The target is a KaiC-like domain-containing protein from Natronoarchaeaceae.

Target sequence: MADDEKLTSGRSTPVPSKQPGTSTLILETGDDIEYTERFAREHSVDDLLVLACGSDPAQVIERTERIDAEQKRLLTDARAAAERVGVHTAVEELSDPADLSTTGIAISSFLDDEGGTVVCFHSLTALLEAVETEQLFRFLHVLTSRVHAADAIGQFYLDPARTDDRTIYKLRSGFDTVVETDTVSRFSR

Starting minibinder sequence: MKKNIKKGLREVREFIRTVEEYDLDTLIAILYKFDPEDIINFFPDSDDGDLYYRFWFLLVTGDEDEAEEILEELRESVKKRLKK

A model of the two together, with the target as the first chain:
């Protein structure tokens, strides 16, 4: 086993940054919100708004409960949240997240102009099962503009193992930054 | 801020003309050229507070009748201010 100096497989080492008004596309597999969890450990979070959509949002909901923030709000299927949230997490019903106008208006209504809100959108992968890429792209341009105007921080999750490369390429152009949390080697090879 | 009202009126009228003239793909490409602060103050006071972004969300998702209703509210607000 001589040359066992192969690179340690590791997650990307990007440090979550706190730059108000910015939106990040997070390439992360599964129902994980690791980037948001790291962000909240390294920065104080006043308001956390989590959109948890898809066929099984339970893990995202449970991870949201572990995040330390002064106020927490979930926008999700209320039945999925019913036994998983504590009294400090407000739950708002979002029965059809693929109804993009309703979804966007709902998110926008929780943003104020004073900043301090982190928006965790999990996930774009789930929406792509129901909406066309071009429609999602247009919606995201408006939503990231709203995040910018509110001096909020947007964190948008997309599973690169379940999304083709052309779709990832299209969507990433609408974000201020792109982060890979699983491995750097998938896109650098 | 009365001095800034004339500049704001020029900007919001430009916004209205642009939205009426261009197709959706073009509007999305130039979305960030509009400064929301120049336009938001021309919407009527309401509990909705964020009619500018509601307009955009409705427009880009194909809810054109609802988006047009909001644009008409903006037109009326601009007309009111021009009568001053």
């Amino acid at each position: 086993m001589a040359d066992d100096e192969k690179l340690t497989s590791g997650r990307s080492t990007p440090v979550p940054s706190k730059q108000p008004g910015t939106s990040t596309l997070i390439l992360e597999t599964g129902d994980d919100i690791e980037y948001t969890e790291r962000f909240a450990r390294e920065h104080s979070v006043d308001d956390l708004l989590v959109l948890a959509c898809g066929s099984d949002p339970a893990q995202v909901i449970e991870r949201t409960e572990r995040i330390d923030a002064e106020q927490k709000r979930l926008l999700t299927d209320a039945r999925a949240a019913a036994e998983r949230v504590g009294v400090h997490t407000a739950v708002e019903e979002l029965s059809d997240p693929a109804d993009l106008s309703t979804t966007g208006i709902a998110i926008s209504s929780f943003l104020d102009d004073e900043g301090g809100t982190v928006v965790c959108f999990h996930s774009l992968t789930a929406l792509l099962e129901a909406v066309e890429t071009e429609q999602l792209f247009r919606f995201l341009h408006v939503l990231t503009s709203r995040v910018h105007a509110a001096d909020a921080i947007g964190q948008f999750y997309l599973d690169p193992a379940r999304t083709d490369d052309r779709t990832i390429y299209k969507l990433r152009s609408g974000f201020d930054t792109v982060v890979e949390t699983d491995t750097v080697s998938r896109f650098s090879r | 801020m009365k001095k800034n009202i004339k500049k704001g009126l020029r900007e919001v009228r430009e916004f209205i003309r642009t939205v009426e003239e261009y197709d959706l793909d073009t509007l999305i490409a130039i979305l960030y050229k509009f400064d929301p602060e120049d336009i938001i103050n021309f919407f009527p006071d309401s509990d909705d507070g964020d009619l500018y972004y509601r307009f955009w969300f409705l427009l880009v998702t194909g809810d054109e009748d609802e988006a047009e209703e909001i644009l008409e509210e903006l037109r009326e607000s601009v007309k009111k201010r021009l009568k001053k």

Nothing here comes from a measurement: every structure and every effect on binding is a computed prediction.

## Candidate 1: Leu24 and Leu31

The binder's leucine 24 goes to glycine and leucine 31 to proline, both in helix 2. Leu24 rests on the target's Arg138, and Leu31 on its His141 and Val142. Here the pair sharply lowers predicted binding.

Gly24 makes no stable contact, Pro31 only grazes His141, and binder Asp25 loses its salt bridge to Arg138. Glycine and proline both tend to destabilize helices, so either could be responsible.

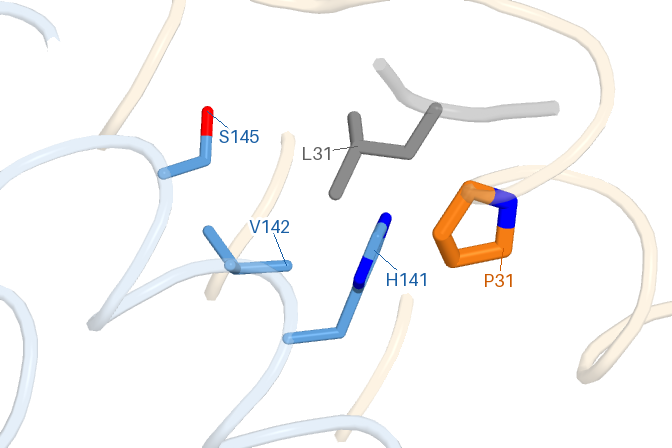
Leucine 31 to proline, with the old side chain gray, the new one orange, and target His141, Val142 and Ser145 blue. Only one of the repeated predictions is pictured each time, with dashes for its possible hydrogen bonds; the description keeps to bonds found in a majority of the models.

## Candidate 2: Phe57

The change is phenylalanine 57 to methionine, in binder helix 4. The ring sits among target Gly104, Ile105, Phe139, Val142 and Leu143. Bottom line: much poorer predicted binding.

The complex cannot be modelled reliably, so there are no new contacts to read. A flexible methionine probably fills this hydrophobic patch less well than a broad ring.

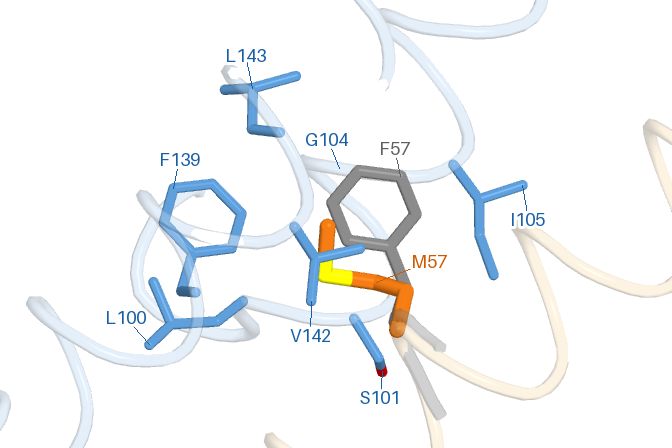
Phenylalanine 57 to methionine, with target Leu100, Ser101, Gly104, Ile105, Phe139, Val142 and Leu143.

## Candidate 3: Tyr32 and Trp56

This one combines tyrosine 32 to methionine with tryptophan 56 to leucine. Binder Tyr32, in helix 2, hydrogen bonds to target Thr144 and the Ser145 backbone, while Trp56, in helix 4, covers target Val142. When both changes enter the parent sequence, predicted binding declines steeply.

Met32 lies against target His141 without those hydrogen bonds. Leu56 still reaches Val142, but binder Leu31 no longer does. Thinner coverage of Val142 may be the problem, though neither change is tested alone.

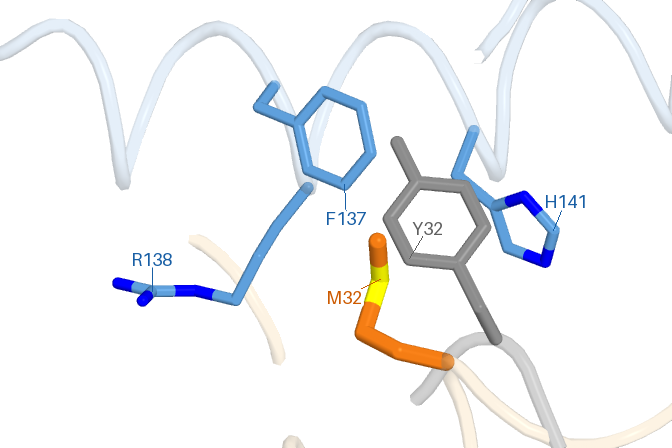
Tyrosine 32 to methionine, with the old binder overlaid on the new pose, beside target Phe137, Arg138 and His141.

## Candidate 4: Tyr53

Binder tyrosine 53 goes to histidine. From helix 4, the tyrosine spans target Ser145, Arg146 and Ala149. Here the change greatly lowers modelled binding.

No trustworthy pose emerges. Possibly the smaller, more polar ring cannot cover the same stretch of target helix.

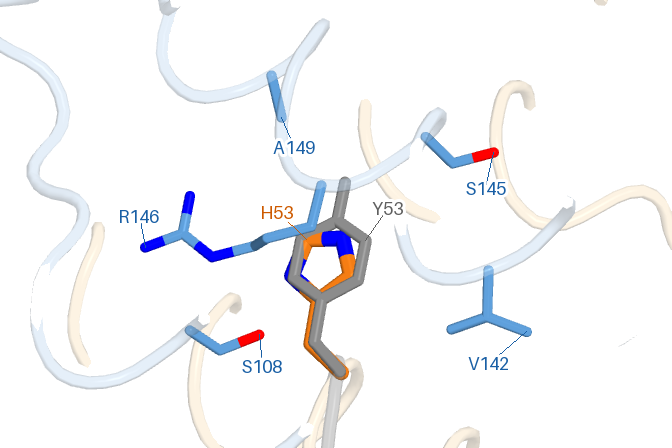
Tyrosine 53 to histidine, with target Ser108, Val142, Ser145, Arg146 and Ala149.

## Candidate 5: Leu31

Leucine 31 to glutamine alters the binder side chain lying against target His141 and Val142. Bottom line on this change: poorer predicted binding.

Gln31 touches His141 and hydrogen bonds to it, but gives up Val142, and binder Tyr32 stops packing against target Ser145. The new hydrogen bond apparently does not repay the lost nonpolar contact.

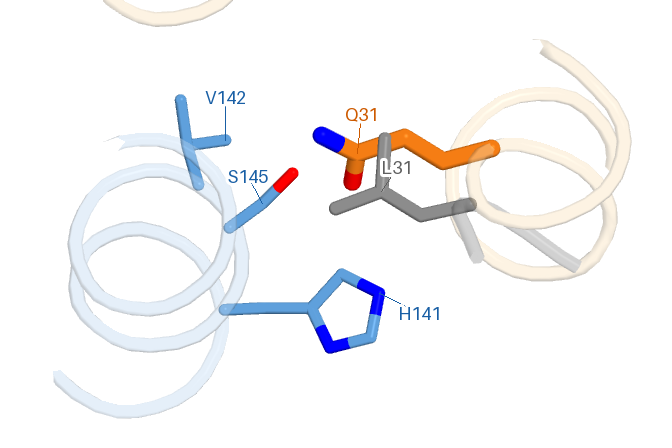
Leucine 31 to glutamine, with target His141, Val142 and Ser145.

## Candidate 6: Trp56

Tryptophan 56 to isoleucine replaces the binder's large ring over target Val142. When it is introduced into the parent sequence, computed binding falls a long way.

The binder's placement is too uncertain to interpret. Both designs with an aliphatic residue here do badly, which suggests the indole's bulk matters to the interface or to the binder's own fold.

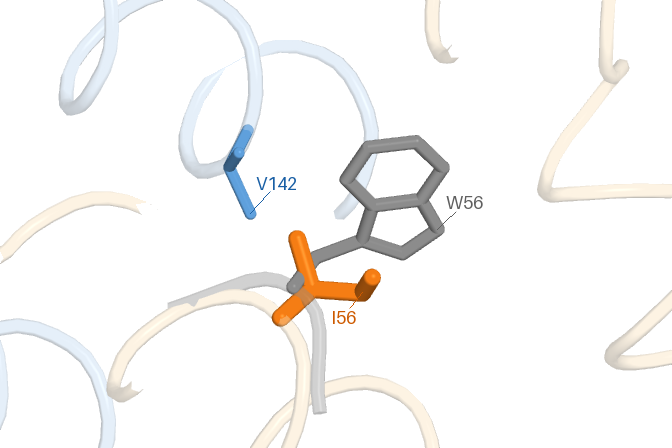
Tryptophan 56 to isoleucine, with target Val142.

## Candidate 7: Tyr53

Binder tyrosine 53 goes to isoleucine, replacing the ring along target Ser145, Arg146 and Ala149. Here the swap lowers predicted binding by a wide margin.

Ile53 keeps only Arg146, and binder Leu24 and Asp25 lose hold of target Arg138. As with histidine, the shorter side chain probably lacks the necessary reach.

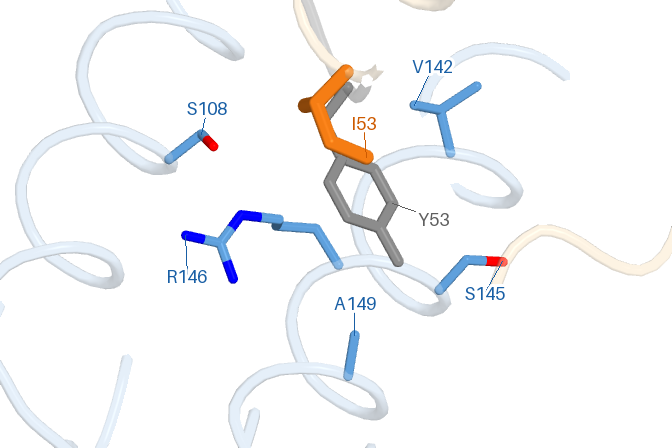
Tyrosine 53 to isoleucine, with target Ser108, Val142, Ser145, Arg146 and Ala149.

## Candidate 8: Tyr32 and Asp50

The binder changes are tyrosine 32 to phenylalanine and aspartate 50 to asparagine. Tyr32 hydrogen bonds to target Thr144 and Ser145, while Asp50, in helix 4, has no consistent target partner. Bottom line on the pair: far poorer modelled binding.

Phe32 settles on target His141, Asn50 hydrogen bonds to target Arg146, and binder Leu31 leaves target Val142. The cost could come from the missing hydroxyl or from removing a negative charge near Arg146.

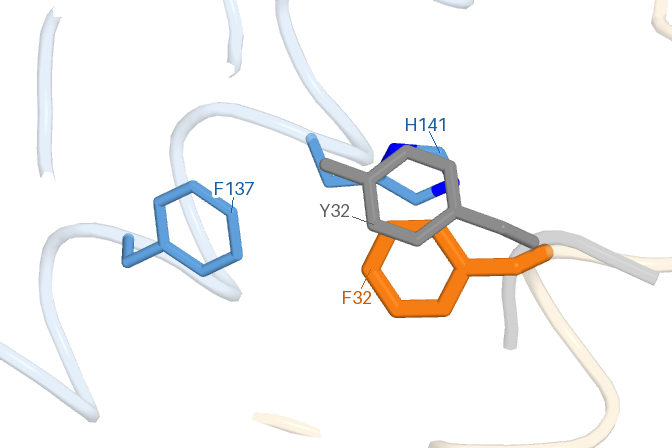
Tyrosine 32 to phenylalanine, with the old binder overlaid on the new pose, beside target Phe137 and His141.

## Candidate 9: Val60

Valine 60 to alanine trims a residue in binder helix 4 that touches target Arg138 and Val142. When it enters the parent sequence, still the starting design, predicted binding improves.

Ala60 keeps only Arg138, and binder Asp63 comes near the like-charged target Asp99. These contacts do not explain the gain, though a smaller side chain may let the helix seat more comfortably. Ala60 is carried forward.

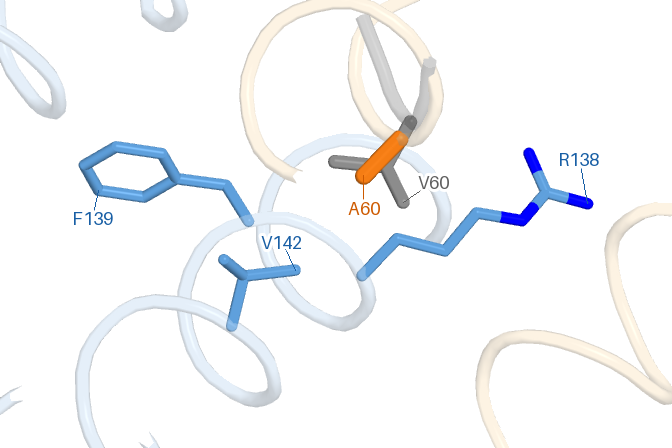
Valine 60 to alanine, with target Arg138, Phe139 and Val142.

## Candidate 10: Tyr32 and Leu58

Tyrosine 32 to methionine now comes with leucine 58 to tyrosine. In the parent sequence, Tyr32 touches target His141 and Ser145 and hydrogen bonds to the latter's backbone. Binder Leu58, in helix 4, meets target Ser101 and Ile105. Here the pair raises predicted binding.

Tyr58 keeps the same partners, while Met32 nestles against target Phe137, Arg138 and His141. His141 also gains hydrogen bonds to the binder backbone at Leu31 and Phe34, plus contact with binder Pro36, while binder Leu24 and Asp25 release Arg138.

A closer fit around His141 plausibly outweighs the lost salt bridge. Met32 also appears in the unsuccessful candidate 3, so its value may depend on context, and neither change earns the credit alone. Both join the parent sequence.

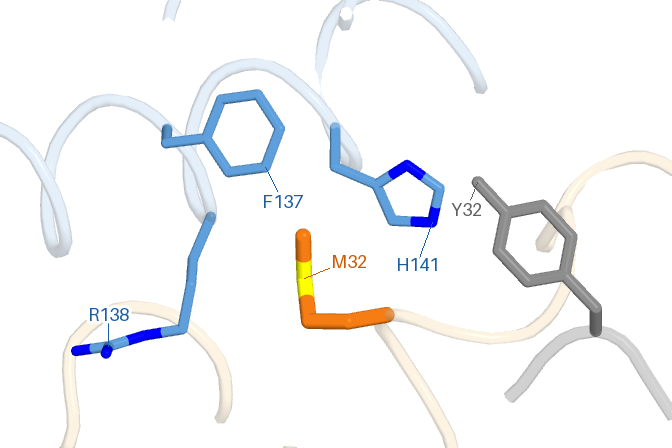
Tyrosine 32 to methionine, with the old binder overlaid on the new pose, beside target Phe137, Arg138 and His141.

## Candidate 11: Phe34 and Glu37

The binder takes phenylalanine 34 to methionine and glutamate 37 to methionine. Phe34, in a loop, hydrogen bonds through its backbone to target His141. Glu37, in helix 3, hydrogen bonds to target Ser145 and lies against His148 and Ala149. Bottom line: much poorer computed binding.

Met34 keeps the backbone bond, but Met37 merely brushes His148. New contacts from binder Ile39 and Ile40 apparently cannot compensate, and either change may contribute to the loss.

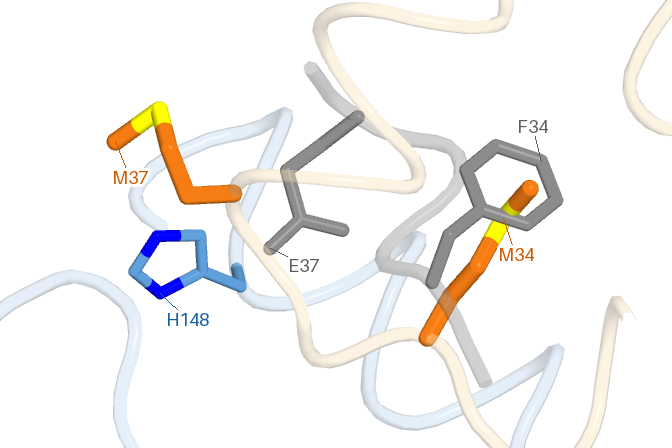
Glutamate 37 and phenylalanine 34 to methionine, with the old binder overlaid on the new pose, beside target His148.

## Candidate 12: Phe34

Phenylalanine 34 to methionine now comes alone, at the binder position whose backbone bonds to target His141. When it is introduced, predicted binding declines sharply.

That bond survives, yet binder Glu37 loses its grip on target Ser145, and binder Ile40 meets target His148 and Ala149. The ring probably supports the loop shape that positions helix 3.

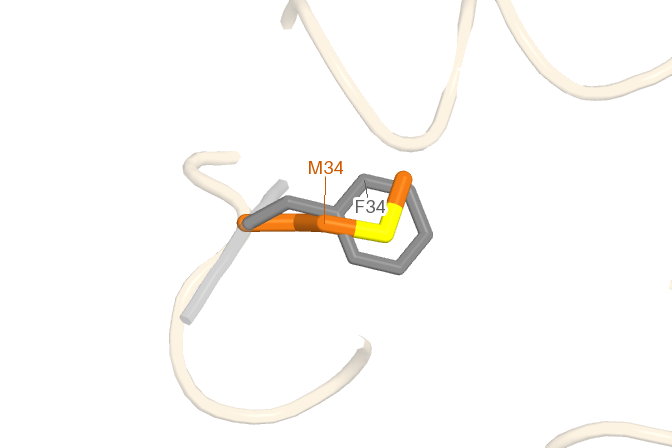
Phenylalanine 34 to methionine, with no target residue near enough to draw.

## Candidate 13: Val19

Valine 19 to leucine falls in binder helix 1, where the valine has no lasting contact with the target. Here the change strongly lowers expected binding.

Leu19 also stays clear of the target, but binder Pro36 leaves target His141 and binder Glu37 loses its side-chain bond to target Ser145. The larger residue may disturb internal packing and shift helix 3.

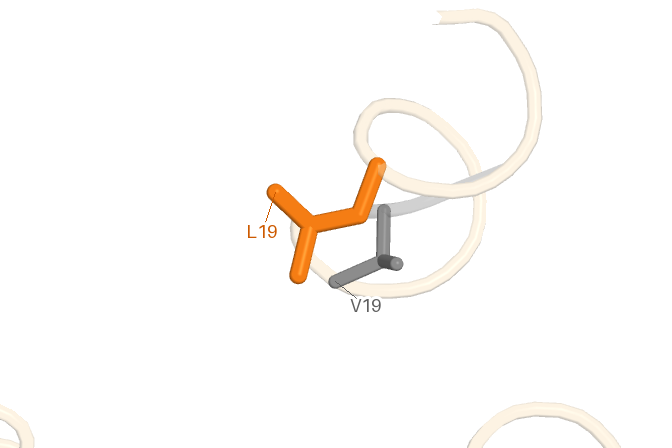
Valine 19 to leucine, with no target residue near enough to draw.

## Candidate 14: Ile28

Binder isoleucine 28 goes to glutamine, in helix 2. In the parent sequence, the isoleucine only skims target Arg138. Bottom line on this swap: far poorer predicted binding.

Gln28 makes fuller contact with Arg138, while binder Glu37 trades its side-chain bond to target Ser145 for one to His148. A polar residue here may unsettle the arrangement of helices 2 and 3.

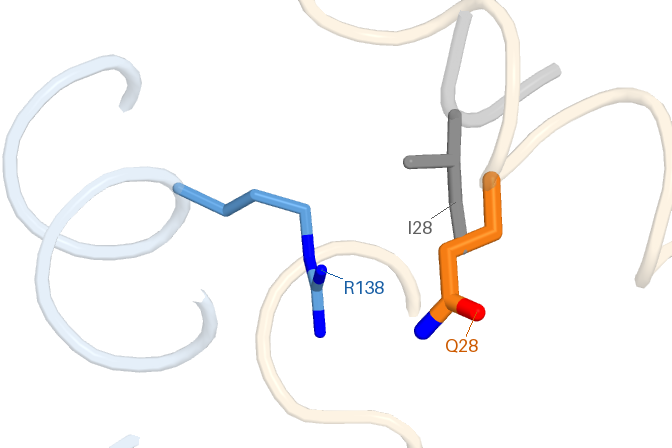
Isoleucine 28 to glutamine, with target Arg138.

## Candidate 15: Glu37 and Asp65

Glutamate 37 to methionine is paired with aspartate 65 to lysine. Binder Glu37 engages target Ser145, His148 and Ala149, while Asp65, in binder helix 5, has no regular target contact. When both enter the parent sequence, modelled binding declines.

Met37 retains the backbone bond to Ser145 and touches His148 and Ala149, and Lys65 stays off the interface. Binder Asp35 picks up a bond to Ser145, while Pro36 loses target His141. Losing glutamate's side-chain bond is a likely cost, although the charge reversal could also matter.

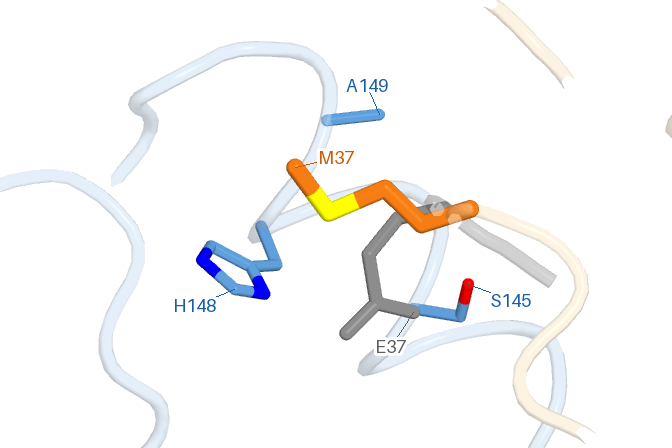
Glutamate 37 to methionine, with target Ser145, His148 and Ala149.

## Candidate 16: Tyr53

Binder tyrosine 53 goes to arginine. The tyrosine now covers target Val142, Ser145, Arg146 and Ala149, and hydrogen bonds to both the side chain and backbone of Ser145. Here the change lowers predicted binding severely.

Arg53 touches only Arg146, putting two positive charges together. Binder Glu37 also loses both bonds to Ser145, though Asp35 gains one. Repulsion probably adds to the lost coverage already seen with isoleucine.

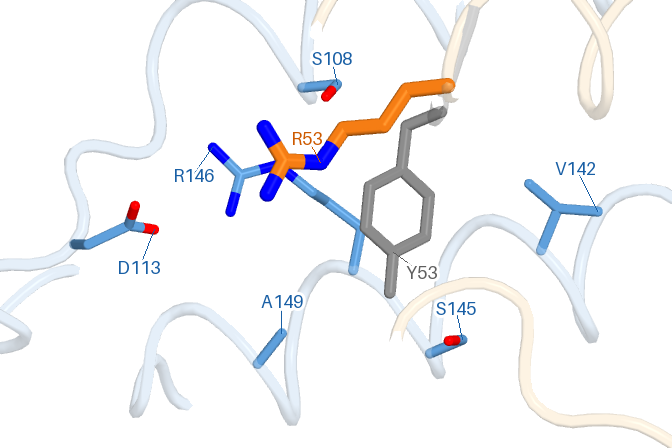
Tyrosine 53 to arginine, with target Ser108, Asp113, Val142, Ser145, Arg146 and Ala149.

## What the predictions favor

The best design is candidate 10, which carries valine 60 to alanine, tyrosine 32 to methionine and leucine 58 to tyrosine. Its interface is modelled with confidence, and it is predicted to bind far better than the starting design.

Final sequence: MKKNIKKGLREVREFIRTVEEYDLDTLIAILMKFDPEDIINFFPDSDDGDLYYRFWFYLATGDEDEAEEILEELRESVKKRLKK

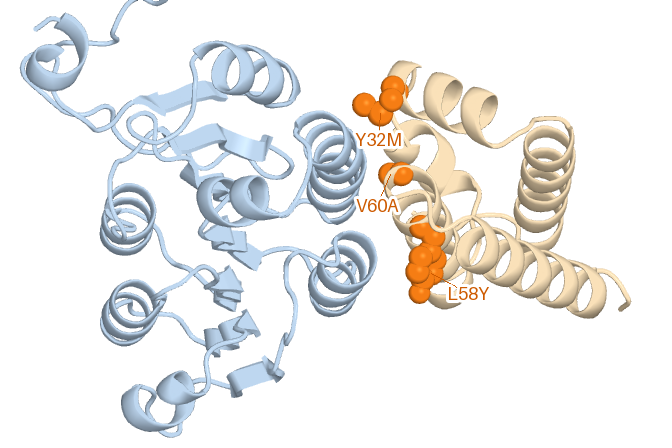
The whole final complex, with the target pale blue, the binder pale orange and the side chains that differ from the start as orange spheres.

The predictions favor large aromatic residues on binder helix 4: Phe57 in the hydrophobic patch around target Ile105 and Phe139, Trp56 over target Val142, and Tyr53 along target Ser145 to Ala149. Binder position 60 does better with alanine than valine, and Met32 and Tyr58 are favored as a pair in that background.

Around target His141, the preferred binder offers nonpolar Leu31, Met32 and Pro36 together with backbone hydrogen bonds. At target Ser145, it offers side chains that can hydrogen bond, Glu37 and Tyr53.

The models argue against shrinking the helix 4 aromatics, placing a positive charge beside target Arg146, making binder positions 28 or 31 polar, or putting glycine and proline together into helix 2. They also favor keeping binder Val19 and Phe34, whose side chains seem to shape the interface without being part of it.